Single-residue replacements in a nanobody modelled against elongation factor P

The target was elongation factor P from Sphingomonadales, possibly a single domain of the protein. Its binding site combined strands and loops, with aliphatic side chains lying among acidic, basic and polar ones. The binder was a 124-residue nanobody. All structures were modelled, and every effect reported here rests on a computed assessment of the interface rather than on measurement.

Target sequence: MPILVAAVCLAAPAPALSQSGAPLTTLPVGRYQCSLPGDAGGAAWVPIEELRFSIKNASRYLSPQGDGTYLMRGKELVFTRGPLKDQRFQRMGTSILRKIGVDGSLSRLRCVRTGPLQ

Starting nanobody sequence: QVQLVESGGGLVQAGGSLTLSCVASGRISDFQYVGWFRQAPGKEREFVAAIKLSNGSTNYADSVKGRFTISRDDAKNTVYLQMNSLKPEETAVYYCAASYIGASTVIEEYYKYWGQGTQVTVSS

Predicted starting complex, target first:
């Protein structure tokens, strides 16, 4: 008499789309300056002065053109209101933000924390 | 250094078409706005068209609506201005301009980066 072993297929639960959000975090308080790599014969970094900002607290930033709000979700910074609205950055390690271009690709444009609020 | 370079200008007969191109030494996709301005001899520079890169929305001067189209190709790092049904009064130097910031596509002062321009001449 052959023994039939019923294989119980354990279906892994499909990941719910609403479960996958990255945790909200904050960006360190302080001043940030943004730059592009320079030419080989010139400065190593070329500032983009109009992009500079300061992180005031867990949700707010200041810039020369006004203030606004941001979110950090995992490693992604998104500006949600104000002069920088819709700009996106990826946090690289502890102190470098790299711009995410509107095409979704990572840029050589970076912002780094340069000091405390004044 | 961020640079913008226009090309595609030239001589065309009235009713004809030209395509202008704007290429950046950096990435076009890093800007918030790219726009086109023009300056006819003896006139102030005026807005022509712009695109907000984050969402693709466009804005046109009333004088060019329905005849000009701004578009982009991120793979070629290029913004285009397709100009159809050209009129002699559209003879001008056309400038590409870009901005990392701003709330408006039409305000020239928000555009911090400018090309040197390309001549468009529309003959009658």
């Amino acid at each position: 008499m052959p023994i039939l072993v019923a294989a119980v297929c354990l279906a892994a639960p499909a990941p719910a789309l609403s479960q996958s959000g990255a945790p909200l975090t904050t960006l360190p308080v302080g001043r940030y300056q943004c730059s592009l790599p320079g030419d080989a014969g010139g400065a190593a970094w070329v500032p983009i002065e109009e992009l500079r900002f300061s992180i005031k607290n867990a949700s707010r930033y200041l810039s020369p053109q006004g203030d606004g709000t941001y979110l950090m979700r995992g490693k992604e910074l998104v500006f949600t209101r104000g002069p920088l609205k819709d700009q996106r950055f990826q946090r690289m390690g502890t102190s470098i933000l790299r711009k995410i271009g509107v095409d979704g690709s990572l840029s050589r444009l970076r912002c780094v924390r340069t000091g405390p609020l004044q | 250094q961020v640079q913008l370079v226009e090309s595609g200008g030239g001589l065309v007969q009235a009713g004809g078409s030209l395509t202008l191109s704007c290429v950046a030494s950096g990435r076009i996709s890093d800007f918030q706005y790219v726009g086109w301005f023009r300056q006819a001899p003896g006139k102030e520079r005026e807005f022509v068209a712009a695109i907000k890169l984050s969402n693709g929305s466009t804005n046109y001067a009333d004088s060019v609506k329905g005849r000009f189209t701004i578009s982009r190709d991120d793979a070629k790092n290029t913004v285009y201005l397709q100009m159809n049904s050209l009129k002699p009064e559209e003879t001008a130097v056309y400038y590409c301009a870009a901005s990392y910031i701003g709330a408006s596509t039409v305000i020239e002062e928000y555009y911090k980066y400018w090309g040197q321009g390309t001549q468009v001449t529309v003959s009658s």

Residues are numbered sequentially along each chain, without an antibody numbering scheme. In the starting model, binder CDR1 lay along the target stretch from Lys99 to Ser107, where binder Arg27 formed a salt bridge with target Asp103. In CDR2, binder Lys52 paired with target Asp86, while CDR3 met the surface around target Ile48, Glu50, Leu51 and Gln65. Each mutant carried one replacement in the binder and was compared with the reference, the best design up to that point, which was initially the starting nanobody.

1. Asp30Ser, in CDR1, reduced predicted binding. Binder Asp30 had rested against target Lys99 and hydrogen-bonded to target Ser107. Serine kept the bond but lost the lysine contact, and binder Arg27 gave up interactions with target Ser105, Leu106 and Ser107. A carboxylate probably suited the nearby positive charge better than a short, neutral side chain. Asp30 was retained.

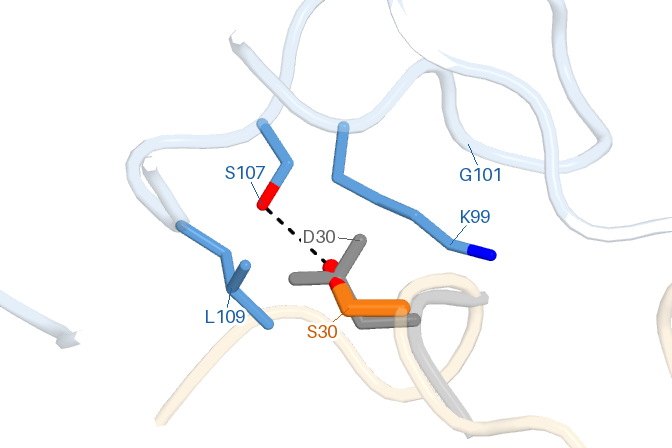
Asp30Ser near target Lys99, Ser107 and Leu109, with the old side chain in gray, the new one in orange and target residues in blue. Only one of the repeated predictions is pictured each time, with dashes for its possible hydrogen bonds; a bond that most other predictions lack is treated as absent in the text.

2. Gly102Val, in CDR3, left predicted binding essentially unchanged. The glycine had only grazed target Pro83, whereas valine lay against target Pro83 and Lys85 and made a main-chain hydrogen bond with the proline. Binder Gln32, however, lost its bond to the backbone of target Lys85, which may have offset the gain. The replacement was not adopted.

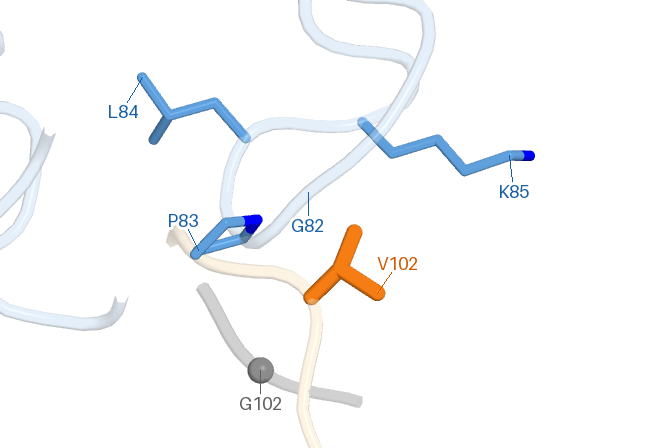
Gly102Val beside target Pro83, Leu84 and Lys85.

3. Leu53Gly, in CDR2, was neutral in the calculation. Binder Leu53 had made a nonpolar contact with target Val102, which glycine scarcely reached. That contact evidently contributed little on balance, at least as leucine made it. The reference stayed the same.

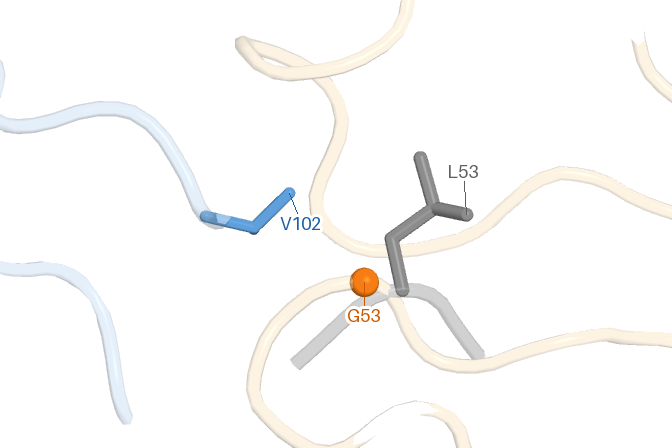
Leu53Gly opposite target Val102.

4. Asp30Tyr was strongly disfavored by the calculation. The mutant could not be placed reliably on the target, so no new contacts could be assigned. A bulky, uncharged ring was plausibly a poor substitute for the small carboxylate beside target Lys99 and Ser107. It was discarded.

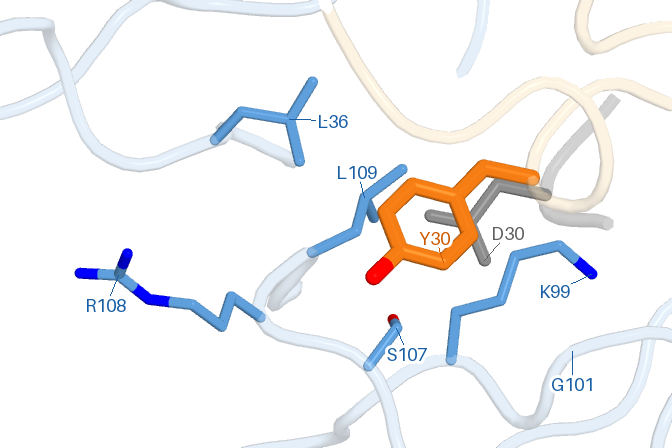
Asp30Tyr with target Leu36, Lys99, Ser107 and Leu109.

5. With Asp30Lys, predicted affinity fell sharply. Again the model gave no dependable binding arrangement. Reversing the charge would have put a long cationic side chain near target Lys99. Together with the serine and tyrosine mutants, this suggested that the position needed a compact acidic residue, and aspartate was kept.

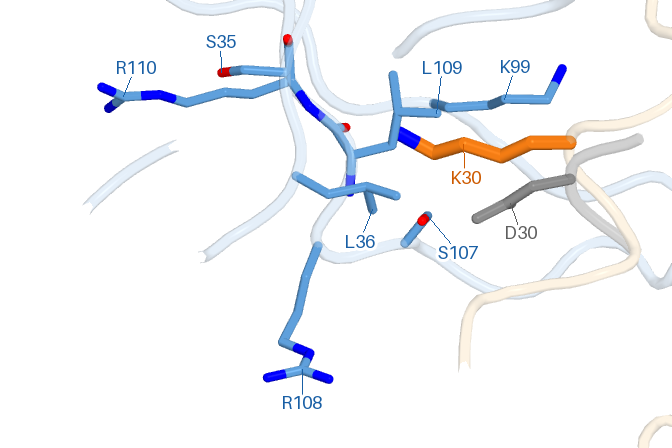
Asp30Lys, overlaid on the reference's pose, with target Lys99, Ser107, Arg108 and Arg110.

6. Tyr100Leu, in CDR3, came out far behind in the prediction. Binder Tyr100 had nestled among target Ile48, Glu50, Leu51 and Leu109, its backbone hydrogen-bonded to target Gln87. With leucine, the docking of the nanobody became uncertain. Hydrophobicity alone thus seemed insufficient for this largely aliphatic patch, which may have required the reach and flat face of the ring. Tyrosine remained.

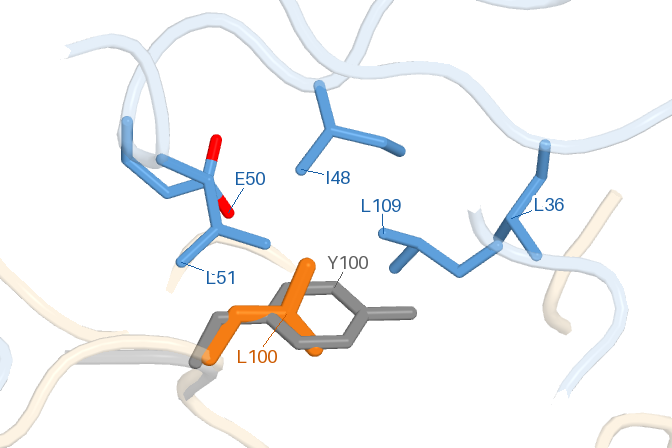
Tyr100Leu among target Ile48, Glu50, Leu51 and Leu109.

7. Ser29Val, in CDR1, improved predicted binding. Binder Ser29 had touched target Gly101 and Asp103 and shared a main-chain hydrogen bond with target Val102. Valine preserved that bond and the Asp103 contact and now leaned against Val102 as well. The closer fit to this loop may have outweighed the loss of a bond from binder Arg27 to the backbone of target Leu106. This mutant became the reference.

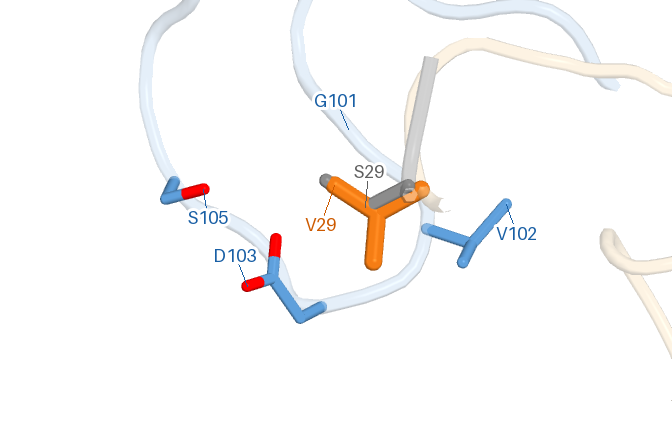
Ser29Val against target Gly101, Val102 and Asp103.

8. Leu53Ile was favored by the calculation. Both isomers contacted target Val102, and the differences appeared elsewhere. Binder Gln32 gained a hydrogen bond to the backbone of target Pro83, and binder Ile101 settled against target Pro83 and Leu84. Meanwhile, binder Arg27 lost its bond to the backbone of target Ser105, and binder Tyr100 left target Glu50. Since glycine had been tolerated here, the benefit probably came from a subtle repositioning of the binder's loops. Ile53 joined Val29 in the reference.

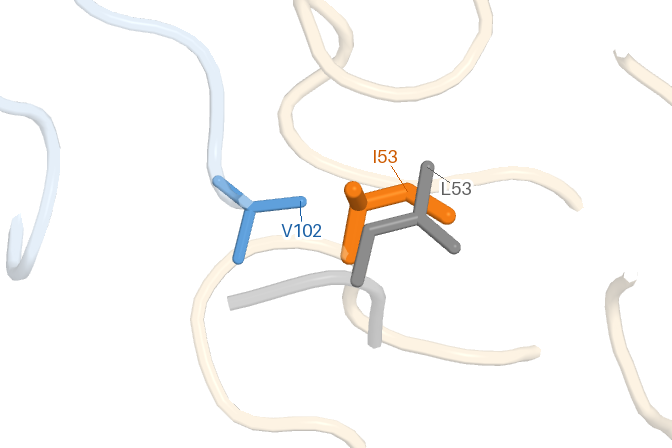
Leu53Ile next to target Val102.

9. Tyr110Ile, in CDR3, was expected to reduce affinity. In the reference, binder Tyr110 lay against target Gln65, but isoleucine made no persistent contact with the target. The salt bridge between binder Lys52 and target Asp86 also disappeared, as did the bond from binder Gln32 to target Pro83, although binder Arg27 and Tyr100 recovered the contacts lost with mutant 8. The shorter side chain probably could not span the gap to the glutamine. It was not kept.

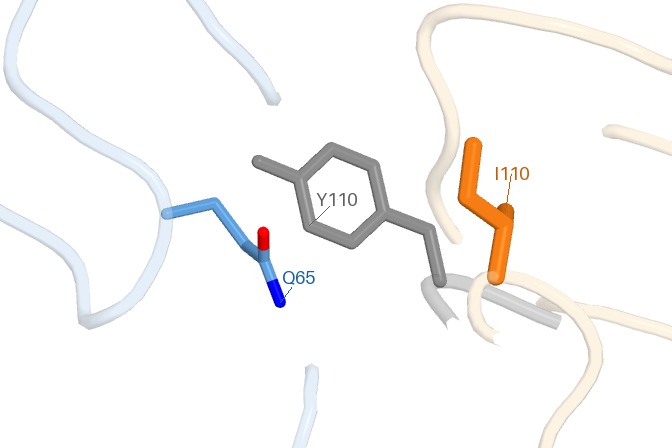
Tyr110Ile near target Gln65.

10. Ile53Thr greatly reduced predicted binding. Threonine kept the branched shape of isoleucine but only brushed target Val102. Binder Gln32 lost its hydrogen bonds to target Pro83 and Gln87, and binder Ser54 parted from target Asp86. The weaker Val102 contact could not explain so large a drop, because glycine had shed it harmlessly in an earlier background. The polar hydroxyl may instead have unsettled the neighboring loops. Ile53 stayed.

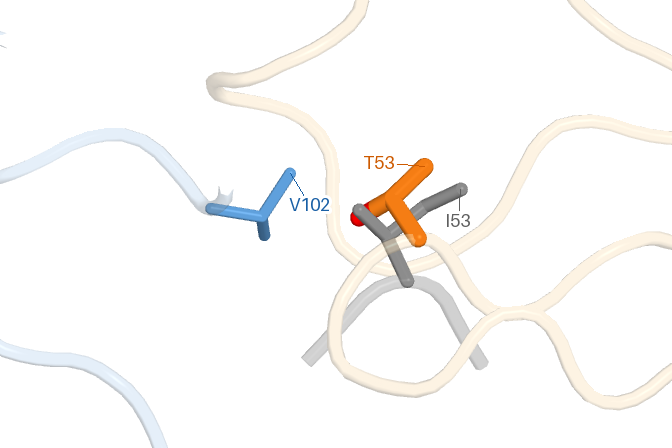
Ile53Thr facing target Val102.

11. Ile101Leu, in CDR3, came out behind in the prediction. Binder Ile101 had contacted target Glu50, Pro83 and Leu84; leucine exchanged Pro83 for target Leu51. Binder Gln32 lost its bonds to target Pro83 and Gln87, and the salt bridge from binder Lys52 to target Asp86 broke. As the isomers have the same size and similar hydrophobicity, branching close to the backbone was the likely advantage of isoleucine, which was retained.

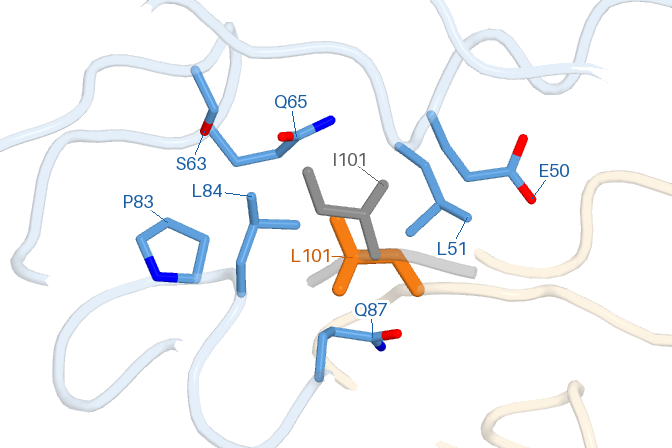
Ile101Leu among target Glu50, Leu51, Pro83 and Leu84.

12. Predicted affinity fell with Tyr110Leu. Like isoleucine, leucine failed to maintain the contact with target Gln65, and binder Gln32 and Lys52 again lost polar interactions across the interface. The agreement between these mutants suggested that an aliphatic side chain could not stand in for the longer aromatic ring against the glutamine. The reference was unaltered.

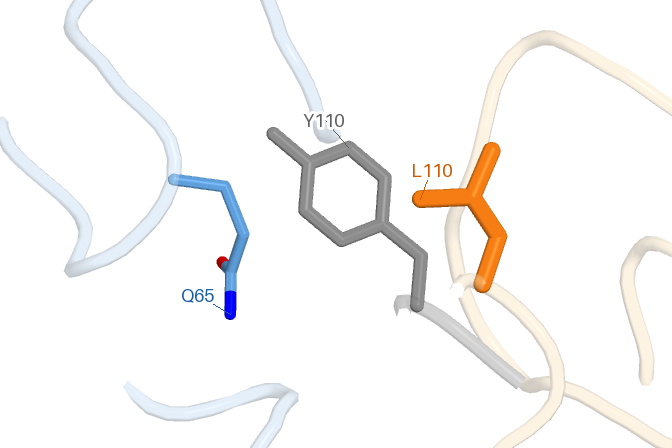
Tyr110Leu near target Gln65.

13. Val29Asp was expected to enhance affinity. Binder Val29 had touched target Gly101, Val102 and Asp103. Aspartate remained against Val102 and hydrogen-bonded to its backbone, although it brought a negative charge close to Asp103. Binder Asp30 gained contact with target Leu109, binder Lys52 drew closer to target Asp86, and the backbone of binder Gly102 bonded to target Gln65, while binder Ile53 lost touch with target Val102. The local contacts did not readily explain the gain, which may have arisen from these wider adjustments. The mutant, carrying Asp29 and Ile53, became the reference.

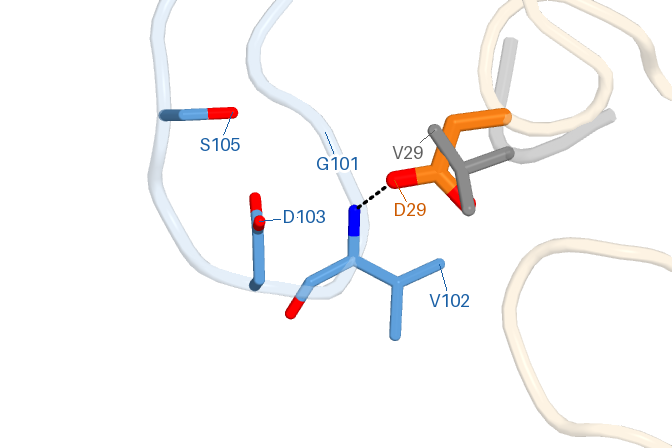
Val29Asp beside target Gly101, Val102 and Asp103.

14. Tyr113His, in CDR3, made no appreciable difference to predicted binding. Histidine, like tyrosine, lay against target Glu50 and hydrogen-bonded to it, so either polar ring appeared adequate for this carboxylate. Elsewhere, binder Arg27 and Gln32 gained bonds to the target backbone, while binder Ile101 lost contact with target Leu51 and binder Gly102 with target Gln65. Tyrosine was left in place.

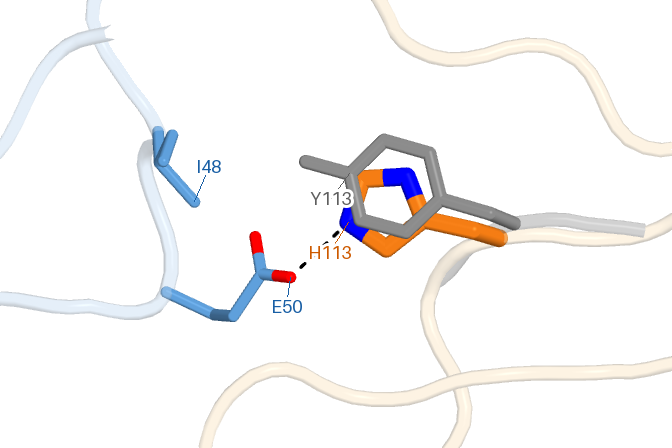
Tyr113His with target Ile48 and Glu50.

15. Ser54Thr, in CDR2, came out level with the reference in the prediction. Serine had made only glancing contact with target Asp86 and Val102, whereas threonine sat against target Asp86 and Gln87. Binder Lys52 moved away from the like charge of target Lys85 but lost its snug fit against Asp86, and binder Ile101 left target Gln65. The gains and losses apparently cancelled, and serine was kept.

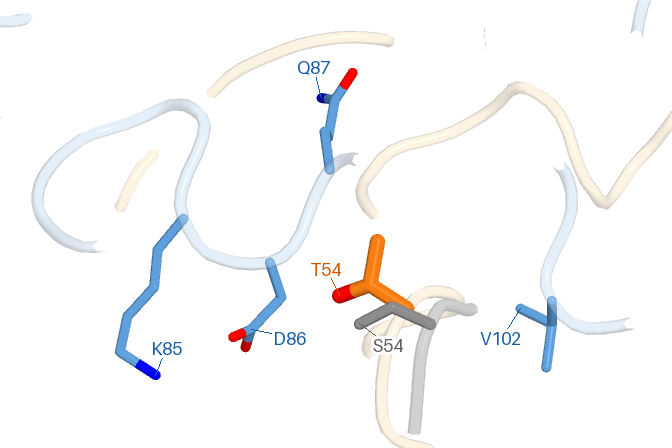
Ser54Thr near target Lys85, Asp86 and Gln87.

16. Tyr100Ser was heavily disfavored by the calculation. Serine preserved the backbone bond to target Gln87 and touched target Glu50 and Leu51, but no longer reached target Ile48 or Leu109. Binder Asp30 also lost contact with target Lys99, and binder Tyr113 fitted less closely against target Glu50. As with leucine, the result pointed to a need for a large ring to cover this patch. The replacement was rejected.

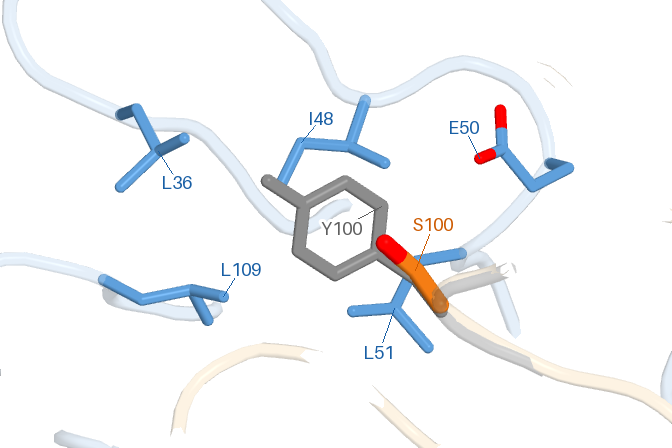
Tyr100Ser among target Ile48, Glu50, Leu51 and Leu109.

The best design overall was mutant 13, which differed from the starting nanobody by Ser29Asp (reached through valine) and Leu53Ile. Its interface was modelled with confidence, and its predicted binding was greatly improved over that of the start.

Final nanobody sequence: QVQLVESGGGLVQAGGSLTLSCVASGRIDDFQYVGWFRQAPGKEREFVAAIKISNGSTNYADSVKGRFTISRDDAKNTVYLQMNSLKPEETAVYYCAASYIGASTVIEEYYKYWGQGTQVTVSS

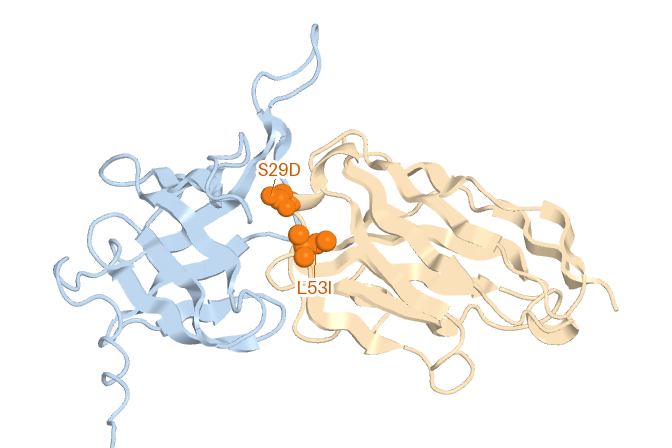
The final complex, with the target in pale blue, the binder in pale orange and the side chains that differ from the start as orange spheres.

Taken together, the predictions favored a binder anchored by tyrosine at position 100, covering target Ile48, Leu51 and Leu109, and aspartate at position 30, beside target Lys99 and Ser107. They also preferred isoleucine at binder position 101, against target Pro83 and Leu84, and tyrosine at position 110, reaching target Gln65. Near target Val102, aspartate was preferred at binder position 29 and isoleucine at position 53, probably in part through effects on neighboring loops. Binder Gln32 and Lys52 were never replaced, but their polar links to target Pro83, Gln87 and Asp86 were often lost in disfavored mutants. Tyrosine and histidine served equally at binder position 113 opposite target Glu50, and extra contact from positions 54 and 102 brought no predicted benefit. The calculations argued against neutral or basic residues at binder position 30, smaller nonaromatic side chains at 100 and 110, leucine at 101 and threonine at 53.